User: How can a binder suit a site where greasy side chains lie among hydroxyls, charges and exposed backbone? My target is a NUDIX hydrolase from Clostridiaceae, and the design is an 82-residue minibinder.

Target: MMDIQLIRKALHNKKPVLLDIVHESAVLIPIVEIDKSCHILFQVRSLSLSKQPGEICFPGGKIEPYETPMECAIRETSEELNILENNIEVMSALDYLVTPFNMAIYSFCGILKDVDIRALDFNQHEVSSIFTVPIEELLRQEPKVSSMMIHTEATDDFPFHLVQNGKAYDWKAGTYPVYFYQYNDYVIWGITAKILKAFLDTIK

Starting binder: SFFFFSFFKFSLTKEEIQQILDDAKDNRPKGFQAVFFILSSNNLETVRIGLDIVREQLKTSKDPKFTQLIIEALERWLKENS

Expert: It has to cover the nonpolar surface while compensating any polar groups it takes away from water. The starting design engages the target mainly through a phenylalanine-rich N-terminal loop and helix 2, with some help from helix 4. All structures and outcomes here are computed predictions, not experimental measurements.

User: What does p.Ser6Asn do in the binder's N-terminal loop?

Expert: The mutant ranks about level with the starting design, which remains the incumbent. Serine and asparagine both only graze target Gln52. Binder Phe5 picks up a contact with target His23, to no evident benefit.

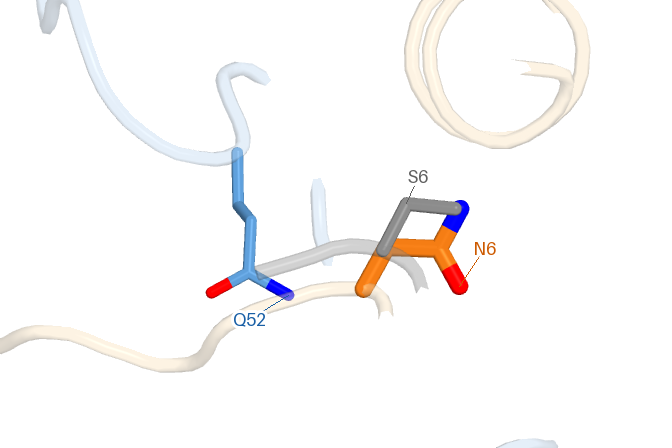
Binder p.Ser6Asn beside target Gln52, with the old side chain gray, the new one orange and target residues blue. The close-ups each come from a single predicted structure, whose polar contacts are dashed; the description keeps to bonds found in a majority of the models.

User: And p.Phe36His, in helix 2?

Expert: It ranks better and becomes the incumbent. Phenylalanine lies against target Gln52, Gly54, Glu55 and Trp189, and histidine keeps all but Gln52. Elsewhere, binder Phe4, Pro29 and Gln33 lose their packing against target Gln52, Asp185 and Val187, respectively, so added contact is not the explanation. A smaller ring with polar nitrogens may better suit this partly polar patch while still offering the tryptophan a flat surface.

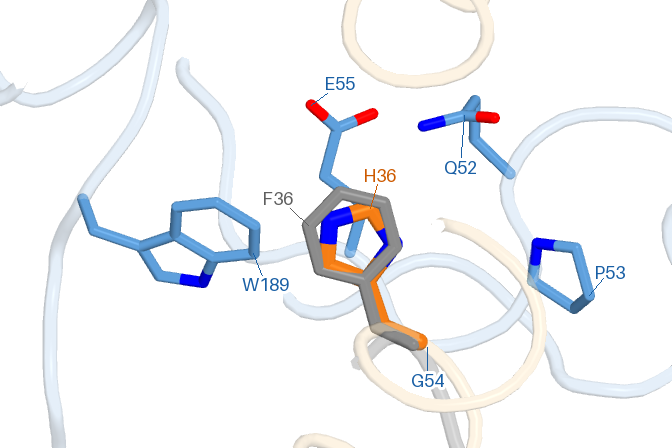
Binder p.Phe36His with target Gln52, Gly54, Glu55 and Trp189.

User: How does p.Phe32Ile fare, a turn earlier in that helix?

Expert: The ranking hardly moves, so phenylalanine stays. Isoleucine retains the contacts with target Val44, Leu47 and Gly54 but drops Ser128, while binder Phe2 and Ser40 gain contacts with target Val27 and Trp189, respectively. An aromatic ring seems dispensable here.

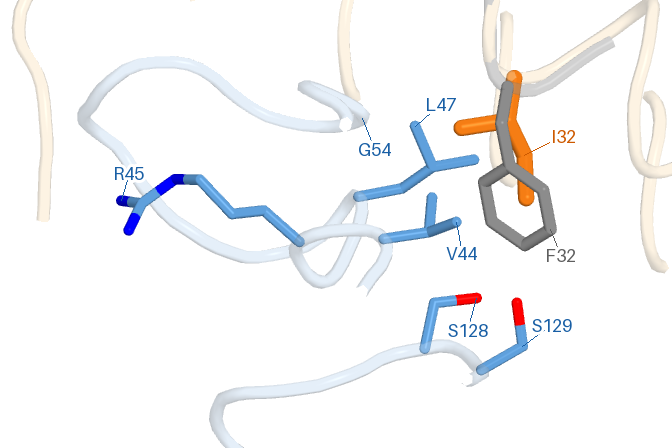
Binder p.Phe32Ile with target Val44, Leu47, Gly54 and Ser128.

User: What about p.Phe4Met, in the N-terminal loop?

Expert: It roughly ties with the incumbent and is not kept. In the incumbent, the phenylalanine only brushes target Gln52 and Met103. The flexible methionine settles against target Ile191, but that hydrophobic contact brings no clear advantage.

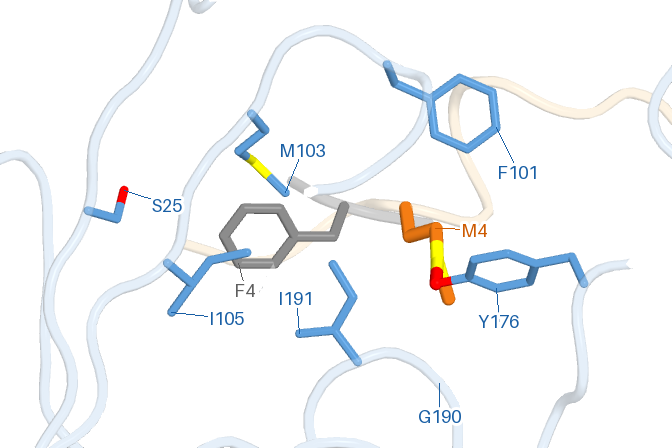
Binder p.Phe4Met with target Phe101, Met103, Ile105 and Ile191.

User: What happens with p.His36Arg in helix 2?

Expert: This mutant ranks far worse, and histidine is retained. Where histidine rests against target Gly54, Glu55 and Trp189, arginine leaves the binder without a reliably predicted placement, so its contacts cannot be described. A long, charged side chain may fit poorly in a space that accepts either compact ring, even with a glutamate nearby.

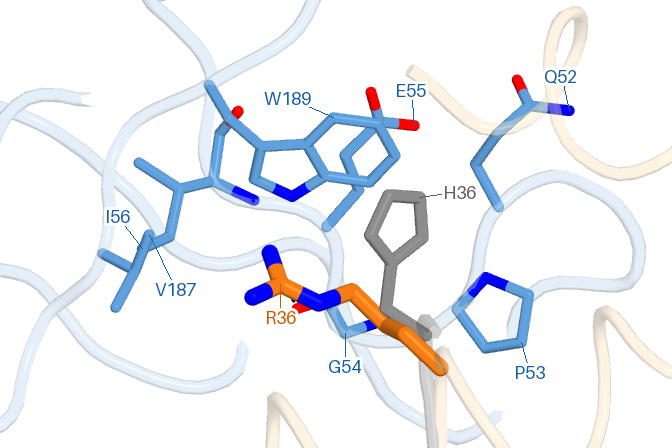
Binder p.His36Arg with target Gly54, Glu55 and Trp189.

User: And p.Phe32Glu, in the same helix?

Expert: Glutamate ranks better and is carried forward with binder His36. It still touches target Val44 and Leu47, gives up Gly54, and replaces the ring's packing against Ser128 with a hydrogen bond. Binder Phe10 also meets target Met148. Since isoleucine brings no gain, the likely advantage is a polar tip that pairs with the serine while the carbon stem covers nonpolar surface.

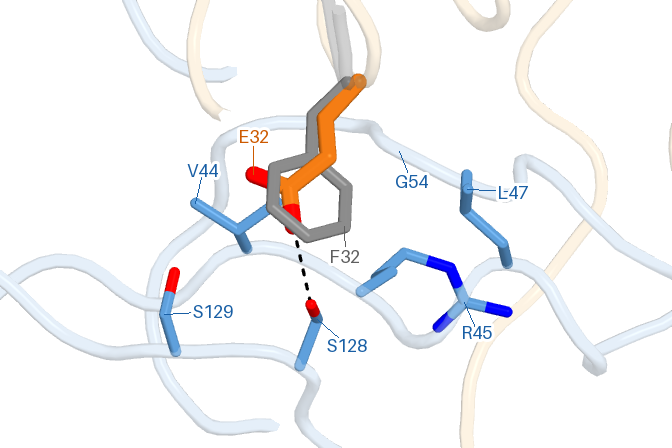
Binder p.Phe32Glu with target Val44, Leu47, Ser128 and Ser129.

User: What does p.Leu69Glu do in helix 4?

Expert: The mutant ranks better, making it the new incumbent. Both leucine and glutamate merely skim target Leu47, so direct contact does not explain the result. Binder Glu32 gains a hydrogen bond to target Ser129, and binder Phe10 loses target Met148. The benefit could be indirect, or reflect a position that is more comfortable with a water-loving side chain.

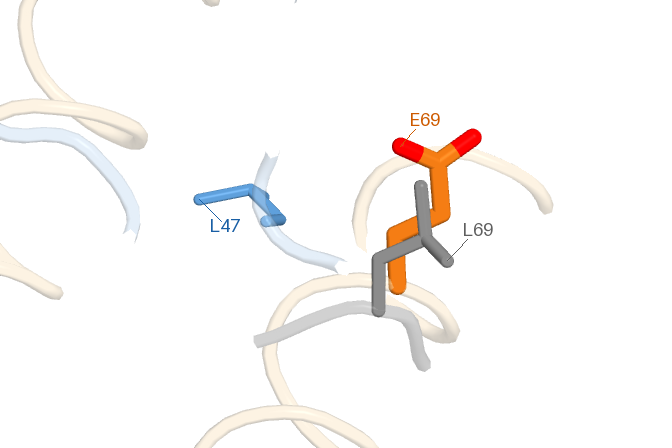
Binder p.Leu69Glu beside target Leu47.

User: How does p.Ser6Asn fare in this background?

Expert: It ranks about the same, so serine stays. This loop serine now makes a backbone hydrogen bond to target Gln52, whereas asparagine scarcely reaches that residue. The bond appears to matter little to the ranking.

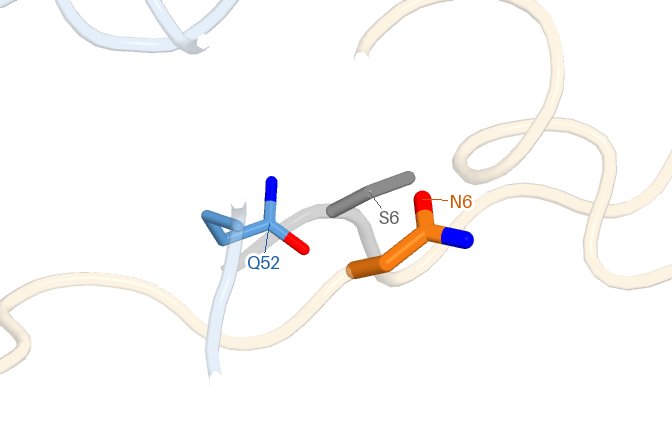
Binder p.Ser6Asn beside target Gln52.

User: What about p.Lys25Gln, in the loop before helix 2?

Expert: There is no real change in rank, and lysine remains. Neither side chain holds a lasting contact with the target, which may be why removing the positive charge has so little effect.

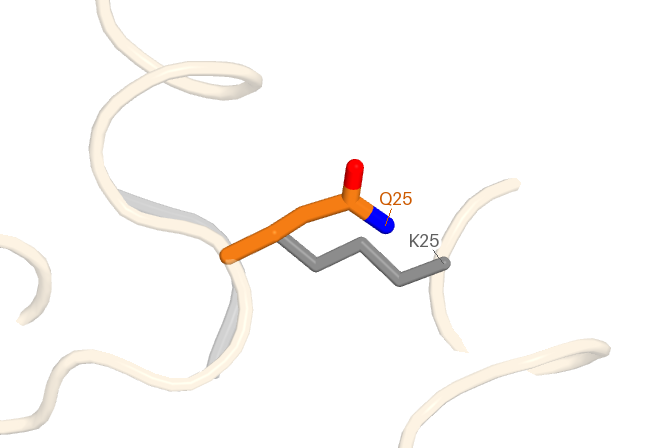
Binder p.Lys25Gln, with no target residue near enough to draw.

User: And p.Ile49Thr, in helix 3?

Expert: It ranks alongside the incumbent and is set aside. Neither isoleucine nor the smaller, more polar threonine engages the target steadily. Binder Phe3 gains a contact with target Lys51, without apparent effect.

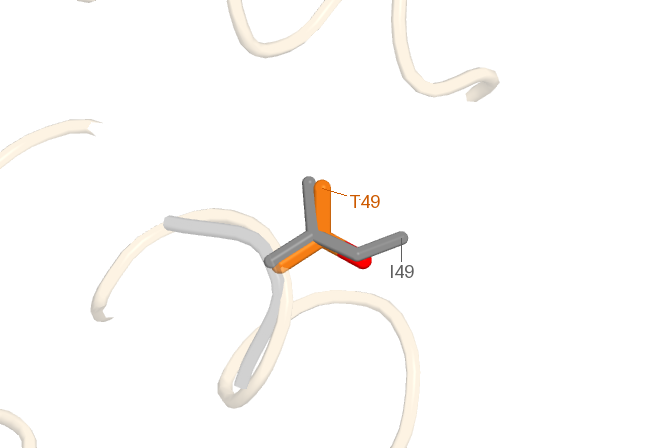
Binder p.Ile49Thr, with no target residue within drawing range.

User: What comes of p.Phe4Leu in the N-terminal loop?

Expert: The ranking is essentially unchanged, so phenylalanine stays. In this incumbent it makes a backbone hydrogen bond to target Gln52 and nestles among Glu55, Cys57, Ile105 and Ile191. Leucine keeps only Ile191. As methionine is also tolerated, the ring's wider contacts may be optional.

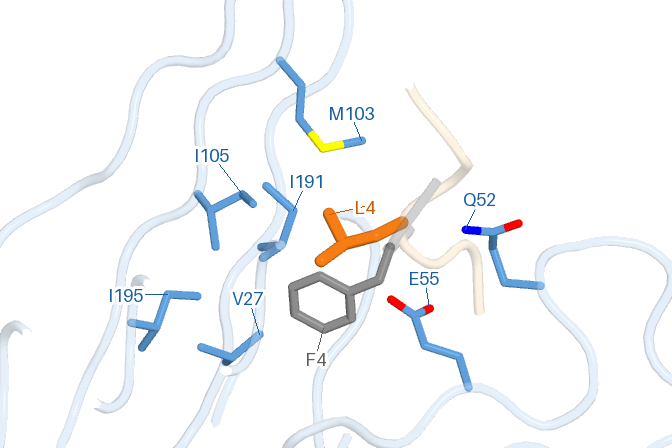
Binder p.Phe4Leu with target Gln52, Glu55, Ile105 and Ile191.

User: How about p.Glu32Asp in helix 2?

Expert: Aspartate ranks on a par with glutamate, which is retained. The shorter acid keeps target Val44 and the hydrogen bond to Ser128, loses the bond to Ser129 and adds contact with Leu47. Binder Phe5 replaces Phe4 against target Ile191, and binder Ser6 loses its backbone bond to target Gln52. Reaching target Ser128 may be enough.

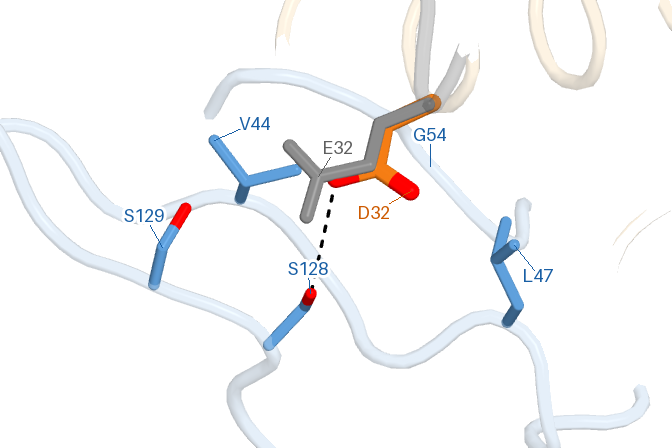
Binder p.Glu32Asp with target Val44, Leu47, Ser128 and Ser129.

User: What does p.Phe2Leu do, near the N-terminus?

Expert: It ranks neither better nor worse, and the incumbent stands. Phenylalanine lightly touches target Gly60 and Gly61, while leucine grazes Gln52 and Glu55. The binder shifts on the target, and its Ser6 loses the backbone bond to target Gln52. Neither side chain looks like an anchor.

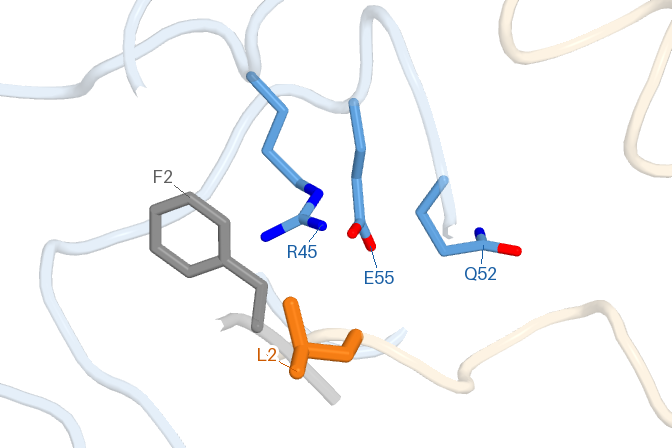
Binder p.Phe2Leu with target Arg45, Gln52 and Glu55, the old binder overlaid on the new pose.

User: And p.Glu32Gln, in helix 2?

Expert: The two rank about equally, so glutamate stays. The neutral amide preserves the contact with target Val44 and the hydrogen bond to Ser128, though not the one to Ser129. Binder Phe2 also settles against target Gly61. Taken with the other variants here, this suggests that hydrogen bonding counts for more than negative charge.

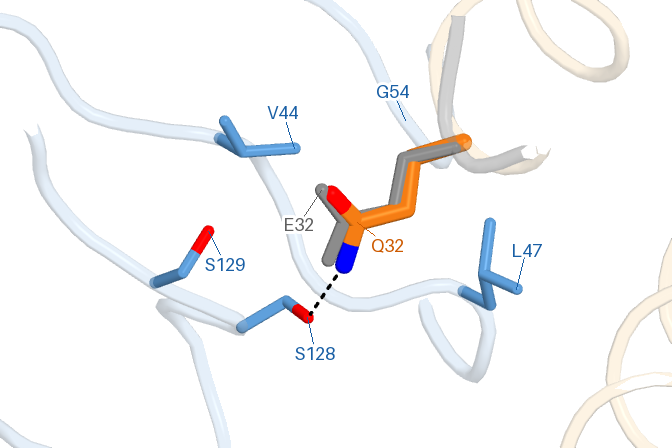
Binder p.Glu32Gln with target Val44, Ser128 and Ser129.

User: What about p.Ser40Trp, further along that helix?

Expert: Its rank is much the same, and it is not adopted. Serine hardly meets target Trp189, whereas the large indole lies against both Trp189 and Met148. Binder Phe8 gains target Phe101, and binder Ser6 loses its backbone bond to target Gln52. Covering more hydrophobic surface yields no net predicted gain here.

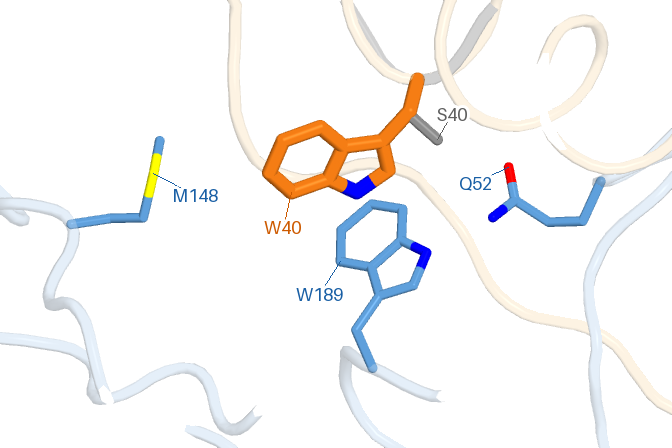
Binder p.Ser40Trp with target Gln52, Met148 and Trp189.

User: How does p.Phe7Leu fare in the N-terminal loop?

Expert: It ranks level with the incumbent, which stays. Leucine keeps the ring's contacts with target Phe101 and Ile191 and adds Tyr176, while binder Arg28 gains a hydrogen bond to target Ser128. This greasy patch seems to accept an aliphatic side chain as readily as an aromatic one.

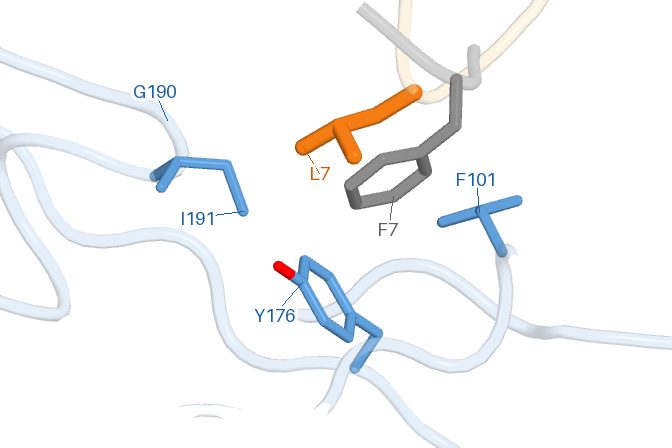
Binder p.Phe7Leu with target Phe101, Tyr176 and Ile191.

User: Which design is best overall?

Expert: The one carrying p.Phe32Glu + p.Phe36His + p.Leu69Glu. It ranks far better than the start, and its interface is predicted with confidence.

Final binder: SFFFFSFFKFSLTKEEIQQILDDAKDNRPKGEQAVHFILSSNNLETVRIGLDIVREQLKTSKDPKFTQEIIEALERWLKENS

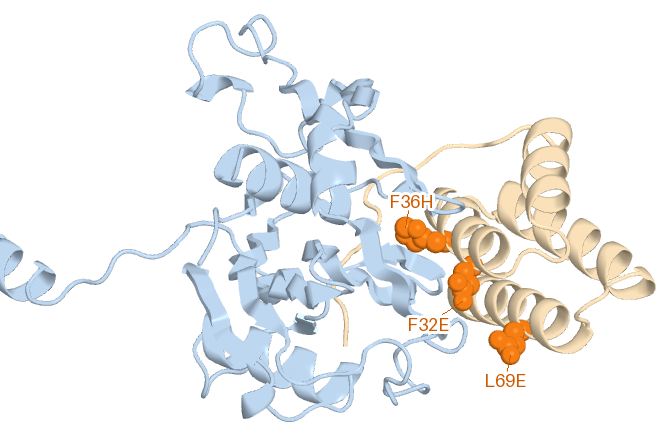
The whole final complex, with the target pale blue, the binder pale orange and side chains that differ from the start as orange spheres.

User: What does this target want from a binder?

Expert: The predictions favor well-placed polar groups on helix 2. At binder position 36, that means a compact, polar ring: histidine sits against target Gly54, Glu55 and Trp189, and in the final model hydrogen-bonds to Gln52. At binder position 32, they favor a hydrogen-bonding partner for target Ser128, whether glutamate, aspartate or glutamine. Glutamate is also preferred to leucine at binder position 69, on the fringe of the interface.

Other modelled contacts persist but are untested by mutation. Binder Gln33 bonds to the backbone of target Asp185 and Val187, binder Asn27 to target Asp185, and binder Arg76 to the backbone of target Leu47. Binder Val35, Phe37, Leu39 and Phe66 together cover target Leu47, Pro53 and Trp189.

In the binder's loop, hydrophobic residues at positions 4, 7 and 8 cover the patch around target Phe101, Met148, Tyr176 and Ile191, with leucine serving about as well as phenylalanine at 4 or 7. The predictions offer no reward for extra bulk at binder position 40, and they argue strongly against arginine at 36.